The target is nicotinamide-nucleotide amidohydrolase PncC from Planctomycetota.

Target sequence: MNTPLYSTLPVHTLLKIRNKLRSSGHQLALAESCTSGLAAAELGRIPGISEFFCGSQVVYQTESKTAWLGIEPSGLADPDRGPVSPWASEQLALAMLTHTPRATVAAAVTGHLGPGAPPDLDGAVYLAIRLRSGVSGDLGVRLTAPPPNGSEDWENRTTRQQEAAARFLDWIAQQLP

Starting minibinder sequence: ATENEISLHEITFIKDGKPHYLELAKNIKDGKGYTVALYDEDGDEYARYPVSDSVADALLALK

Nothing here is measured at the bench: every structure and every effect is a computed prediction.

## Mutant 1

Glu23→Tyr + Tyr39→Thr in the binder is predicted to impair binding relative to the starting design, which remains the incumbent. Both original side chains meet target His12: Glu23, on the binder's second strand, hydrogen-bonds to it and lies against it, while Tyr39 packs against it from the third strand. The mutant cannot be placed reliably on the target. Losing the carboxylate or the aromatic ring could leave the histidine less well held.

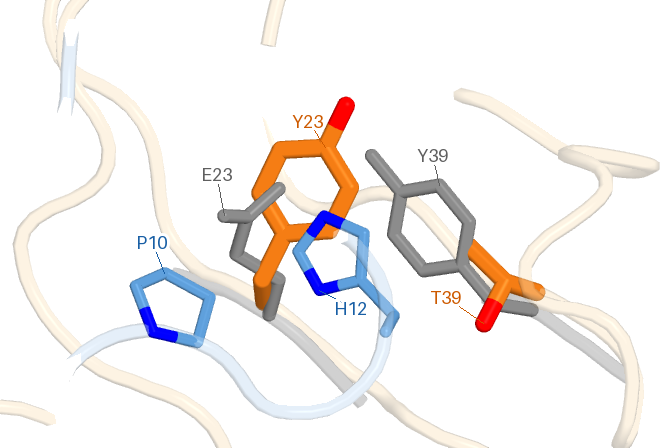
Binder mutations Glu23→Tyr + Tyr39→Thr near target Pro10 and His12, with old side chains in gray, new ones in orange and target residues in blue. Here and below, any dashes link polar atoms that lie close in one sampled model; the discussion ignores those that don't recur across predictions.

## Mutant 2

Ala1→His + Tyr21→Met + Gly43→Tyr is expected to be a much weaker binder. In the incumbent, the Ala1 backbone hydrogen-bonds to target Gln174, Tyr21 on the second strand covers target Val11, His12 and Leu15, and loop residue Gly43 grazes the same helix. No dependable binding geometry emerges for the mutant. Flexible methionine may be a poor substitute for a flat ring, or a tyrosine may not fit where glycine sits.

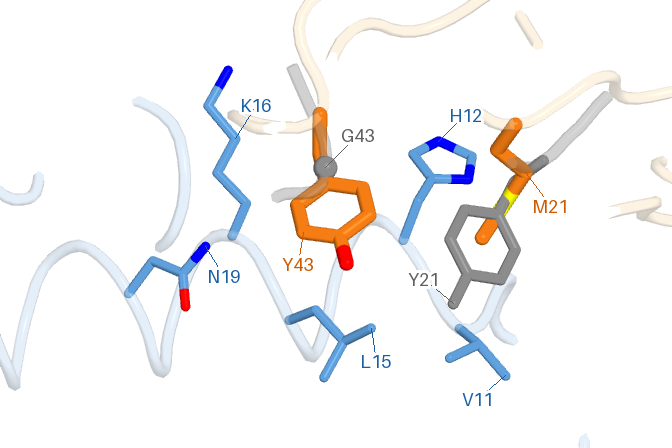
Gly43→Tyr + Tyr21→Met beside target Val11, His12, Leu15, Lys16 and Asn19.

## Mutant 3

Thr2→Ser + Glu3→Trp + Ile6→Glu is expected to hurt badly. Binder loop residues Thr2 and Glu3 only brush the target, whereas Ile6 on the first strand rests against target Thr144, Glu163 and Arg167. The mutant's placement is uncertain. One plausible cost is exchanging hydrophobic packing for a negative charge near target Glu163, though the bulky tryptophan could also contribute.

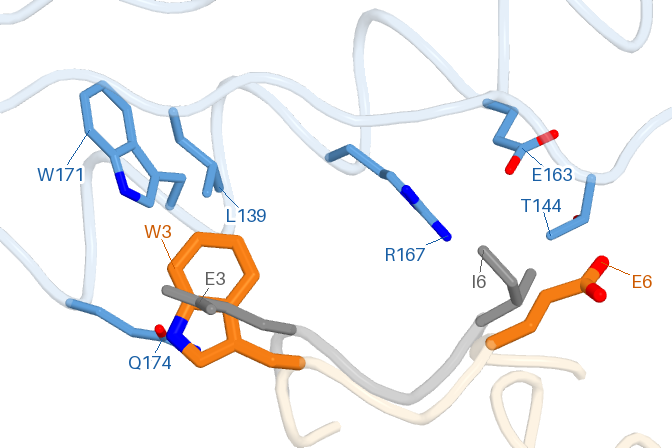
Glu3→Trp + Ile6→Glu with target Leu139, Thr144, Glu163, Arg167, Trp171 and Gln174.

## Mutant 4

Ile6→Met + Tyr21→Phe is predicted to improve binding, and this mutant becomes the incumbent. Phe21 keeps the packing against target Val11, His12 and Leu15. Met6 retains target Glu163 but no longer packs against Thr144 or Arg167, so the contacts show no obvious gain. A ring without a hydroxyl may better suit the largely nonpolar patch, but neither mutation is tested alone.

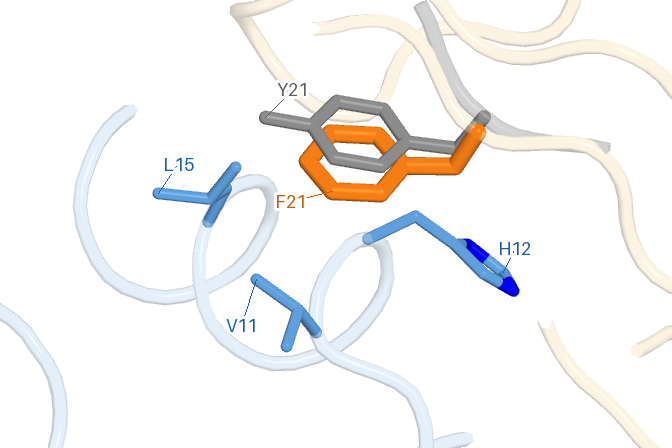
Tyr21→Phe against target Val11, His12 and Leu15.

## Mutant 5

Glu10→Ser + Phe21→Leu is predicted to impair binding severely. Glu10, on the first strand, lies along target Pro10 and Val11 and hydrogen-bonds to the backbone of Val11 and His12. This is the start of a helix, where exposed amide groups suit a carboxylate. With no trustworthy model of the mutant complex, the explanation is an inference: serine is probably too short to reach those amides, and leucine may cover the neighboring patch less well than Phe21.

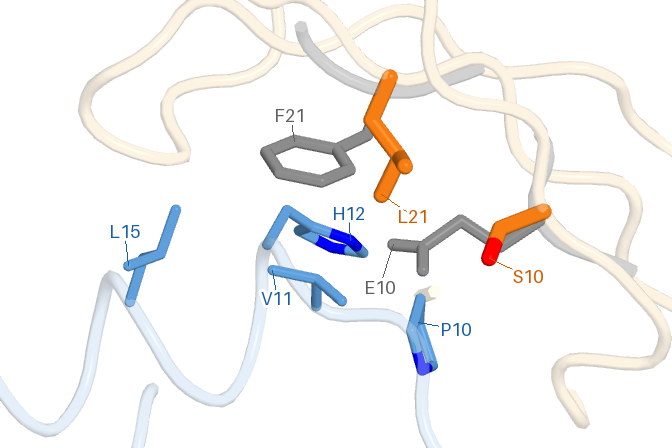
Phe21→Leu + Glu10→Ser near target Pro10, Val11, His12 and Leu15.

## Mutant 6

With Thr2→Ser + Met6→Gln, the design is expected to be a weaker binder. Ser2 brushes target Gln174 just as threonine does. The visible difference is at position 6, where methionine's packing against target Glu163 gives way to glancing contact with Thr144 and Glu163. Glutamine is similar in length but polar, which suggests that this site prefers a nonpolar side chain.

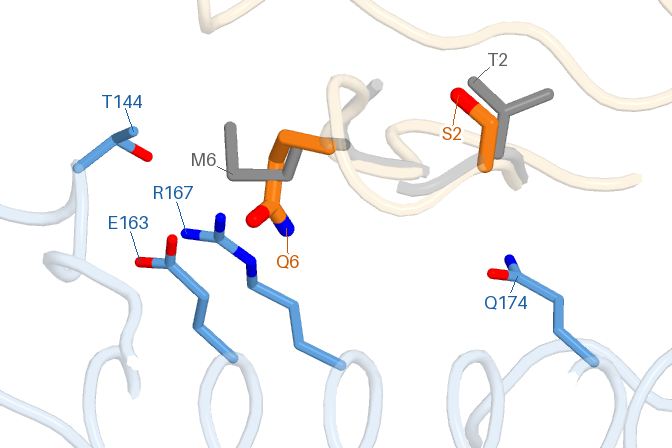
Met6→Gln + Thr2→Ser with target Thr144, Glu163, Arg167 and Gln174.

## Mutant 7

Glu3→Ala + Glu10→Asp + Ile28→Thr is expected to hurt considerably. The complex is too uncertain for new contacts to be read. Aspartate keeps the charge of Glu10 but is a methylene shorter, and may fall short of the backbone of target Val11 and His12. Threonine also shrinks the hydrophobic surface that loop residue Ile28 presents to target Thr144, so the loss cannot be assigned to position 10 alone.

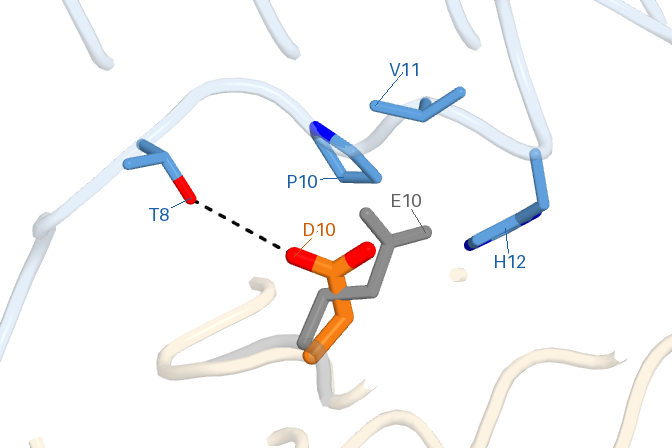
Glu10→Asp beside target Thr8, Pro10, Val11 and His12.

## Mutant 8

Glu3→Ile alone is expected to help, and it joins the incumbent. The glutamate skims target Leu139, Arg167 and Gln174; the isoleucine skims Arg167, Trp171 and Gln174. Meanwhile, the backbone hydrogen bond from binder Ala1 to target Gln174 disappears. These contacts do not explain the gain, although a branched hydrophobic residue may be easier to shield from water here than a carboxylate.

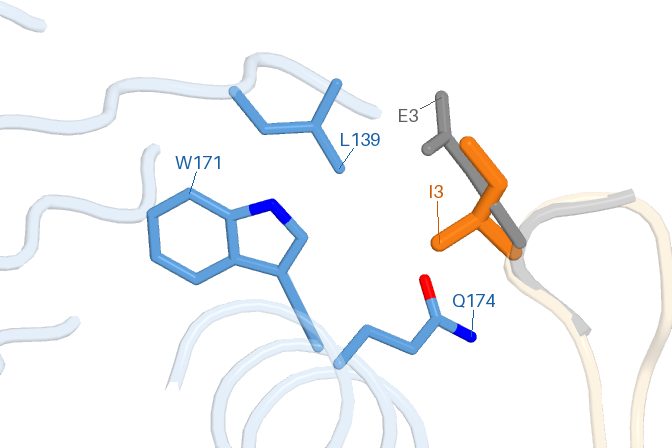
Glu3→Ile near target Leu139, Trp171 and Gln174.

## Mutant 9

Glu23→Leu is predicted to impair binding sharply. Leucine packs against target Pro10 and His12 but cannot make the glutamate's hydrogen bond to the histidine. Other contacts appear: binder Glu10 and the Ala1 backbone gain hydrogen bonds to target His12, and binder Ser7 meets target Pro10. They suggest a rearranged interface, and they do not compensate. This single mutation argues that position 23 needs to offer a polar partner as well as packing.

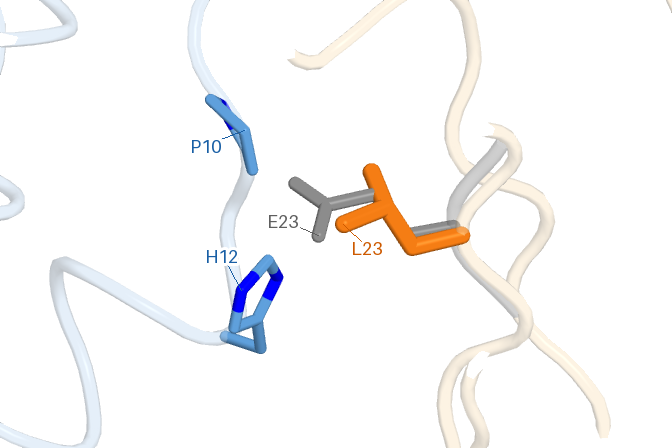
Glu23→Leu with target Pro10 and His12.

## Mutant 10

Met6→Ile + Leu8→Glu + Ala25→Val is expected to be a stronger binder, and all three mutations carry forward. Back at position 6, isoleucine again spans target Thr144, Glu163 and Arg167, where methionine packs only against Glu163. Glu8 and Val25, on the first and second strands, make no persistent target contact, though valine's preference for strands might steady the fold.

The broader packing is an attractive explanation, but it is not isolated. In this new incumbent, binder Ile3 rests on target Leu139 and the bond from binder Ala1 to target Gln174 is present again. Binder Glu23 also comes close to target Asp170, a potentially repulsive pairing.

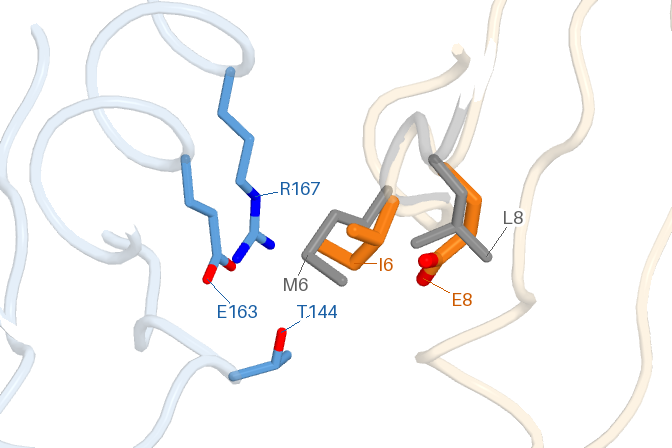
Met6→Ile + Leu8→Glu with target Thr144, Glu163 and Arg167.

## Mutant 11

Ile3→Val + Glu23→Arg + Asp44→Pro is expected to hurt greatly. Arginine might in principle relieve the repulsion with target Asp170, but it removes the carboxylate that bonds to target His12. Valine trims the side chain resting on target Leu139, and proline constrains a loop where Asp44 only grazes target Lys16. No reliable complex is available to distinguish these effects.

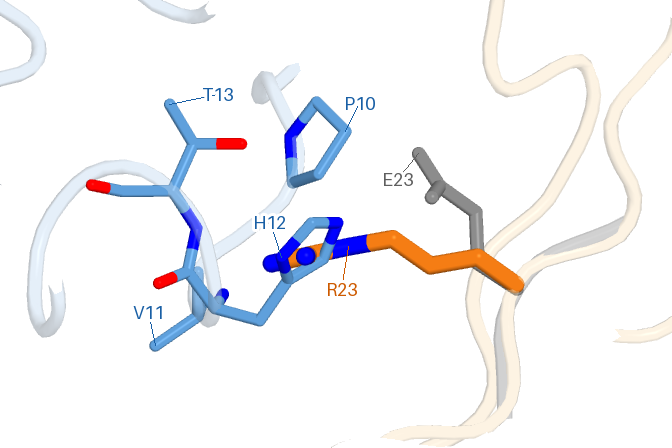
Glu23→Arg, overlaid on the incumbent's pose, near target Pro10, Val11, His12 and Thr13.

## Mutant 12

Ile3→Ala + Glu23→His + Tyr39→Ser is expected to be a far weaker binder. Its position on the target is unresolved. As in mutant 1, binder positions 23 and 39 change together, which probably dismantles much of the pocket around target His12. Histidine can hydrogen-bond but lacks the negative charge, and serine lacks the ring. Alanine may also be too small to reach target Leu139.

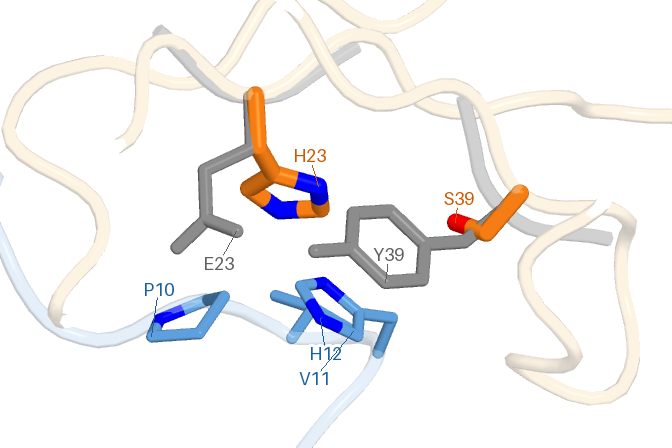
Glu23→His + Tyr39→Ser around target Pro10, Val11 and His12.

## Mutant 13

Ala1→Val + Ile3→Val + Tyr39→Phe is predicted to impair binding markedly. Val1 keeps the backbone hydrogen bond to target Gln174 and adds packing and a backbone bond to Asp170. Val3 stays on target Leu139 and gains a backbone bond to Arg167, while Phe39 still meets target His12. Even the close approach of binder Glu23 to target Asp170 disappears.

The visible cost is that binder Ile6 no longer packs against target Thr144. The contacts do not account for so large a drop, a reminder that extra hydrogen bonds need not mean a better design.

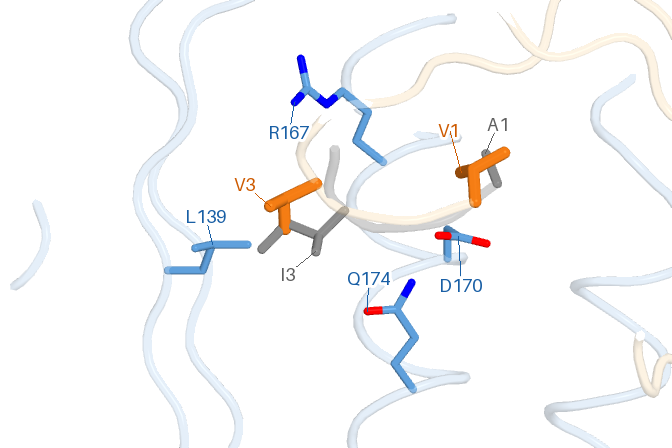
Ile3→Val + Ala1→Val beside target Leu139, Arg167, Asp170 and Gln174.

## Mutant 14

Ala1→Met + Asp42→Asn is expected to hurt substantially. In the incumbent, loop residue Asp42 hydrogen-bonds to target Asn19 through both backbone and side chain, and the Ala1 backbone bonds to target Gln174. The mutant has no well-defined placement. Asparagine preserves aspartate's shape but is neutral and a weaker acceptor, which may loosen the link to target Asn19. An effect of the larger terminal residue cannot be excluded.

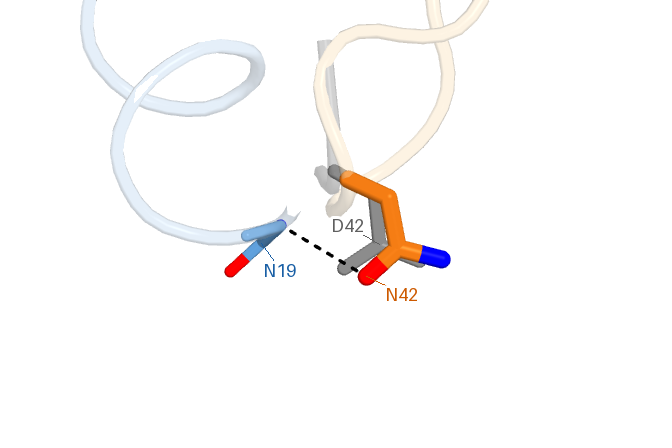
Asp42→Asn next to target Asn19.

## Mutant 15

Thr2→Asn + Glu41→Pro is predicted to impair binding heavily. The contacts change too little to explain this: position 2 still brushes target Gln174, and position 41 still brushes target Leu15 while losing a faint contact with Asn19. Proline restricts the backbone and removes an amide hydrogen, so it may strain the loop that presents binder Asp42.

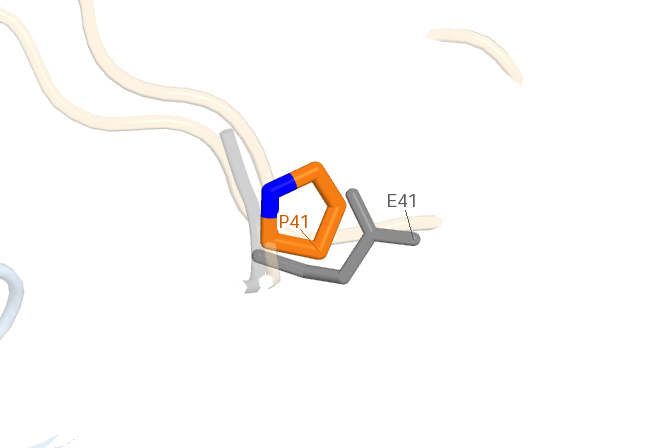
Close-up of Glu41→Pro, with no target residue near enough to be drawn.

## Mutant 16

Asp42→Ser on its own is expected to give a much weaker binder. Serine keeps the backbone hydrogen bond to target Asn19, but the side-chain bond is lost. With nothing else mutated, the likely reason is that a short, neutral hydroxyl cannot stand in for the carboxylate. That reading also fits the asparagine in mutant 14.

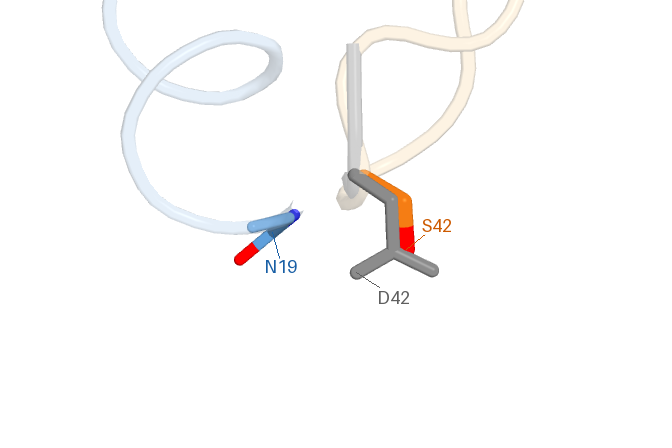
Asp42→Ser next to target Asn19.

## Mutant 17

Ile3→Gln + Glu10→Trp + Ile28→Gln is expected to hurt severely. No credible arrangement of the complex emerges. Tryptophan cannot accept the hydrogen bonds that Glu10 takes from the backbone of target Val11 and His12, and it adds considerable bulk. The glutamines also put polar groups where isoleucines meet target Leu139 and Thr144. Any of these changes could contribute.

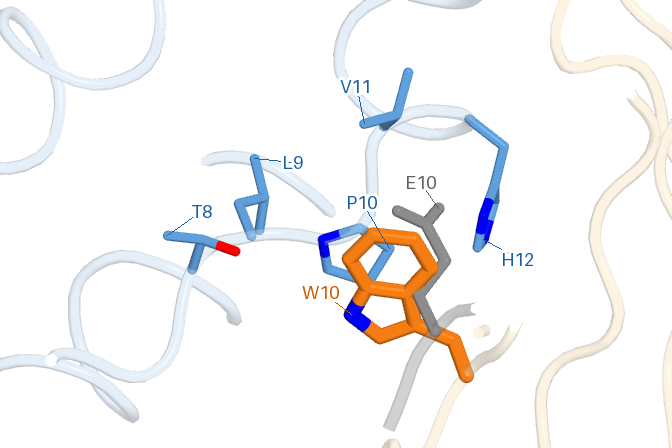
Glu10→Trp beside target Thr8, Leu9, Pro10, Val11 and His12.

## Mutant 18

Ile28→Val + Asp44→Ser is predicted to impair binding by a wide margin. Val28 still rests against target Thr144, and Ser44 loses only a light contact with target Lys16, so the size of the effect is not evident from the contacts. Asp44 forms a salt bridge with that lysine in the starting design, and the attraction may still matter at longer range. The smaller valine may also pack less snugly.

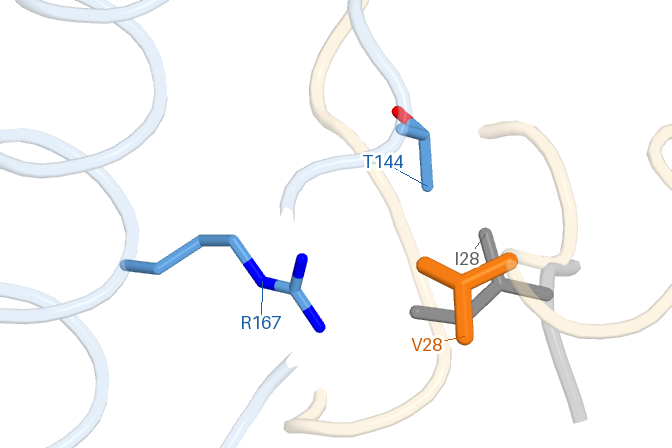
Ile28→Val near target Thr144 and Arg167.

## The resulting design

The best design overall is mutant 10, which is expected to be a much stronger binder than the starting design and has a confidently predicted interface. It carries Glu3→Ile + Leu8→Glu + Tyr21→Phe + Ala25→Val, with position 6 back at its original isoleucine.

Final sequence: ATINEISEHEITFIKDGKPHFLELVKNIKDGKGYTVALYDEDGDEYARYPVSDSVADALLALK

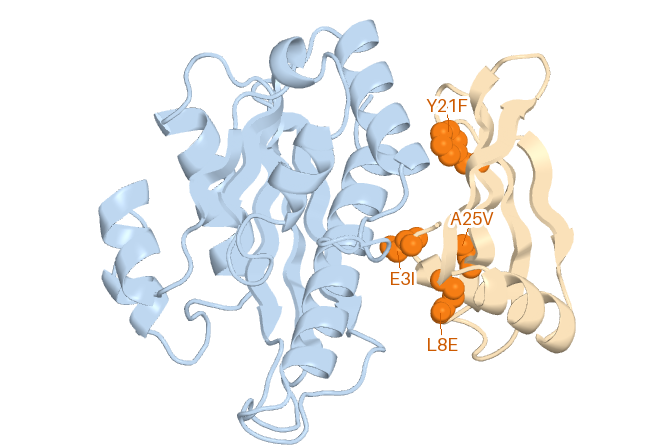
The whole final complex, with the target in pale blue, the binder in pale orange and side chains that differ from the start as orange spheres.

## What this target wants

The predictions favor a binder that meets the target helix running from Val11 to Asn19 with carboxylates and aromatic rings. Binder Glu10 caps the backbone at the start of the helix, Glu23 hydrogen-bonds to target His12, and Asp42 holds target Asn19. Single mutations support Glu23 and Asp42, while the case for Glu10 rests on combined changes. Binder Phe21 covers target Val11, His12 and Leu15, and binder Tyr39 adds packing against the histidine.

Across the rest of the site, the predictions favor branched hydrophobic side chains: binder Ile3 on target Leu139, Ile6 across target Thr144, Glu163 and Arg167, and Ile28 on target Thr144. Of these, only Ile3 is tested in isolation. A small Ala1 suffices for the backbone bond to target Gln174.

The predictions most directly disfavor leucine at binder position 23 and serine at 42. Less certainly, because the mutations come in groups, they argue against shortening or enlarging Glu10, removing the rings at 21 and 39, placing polar residues at 6 or 28, giving up the charge at 44, and putting proline or extra bulk in the loop spanning 41 to 44.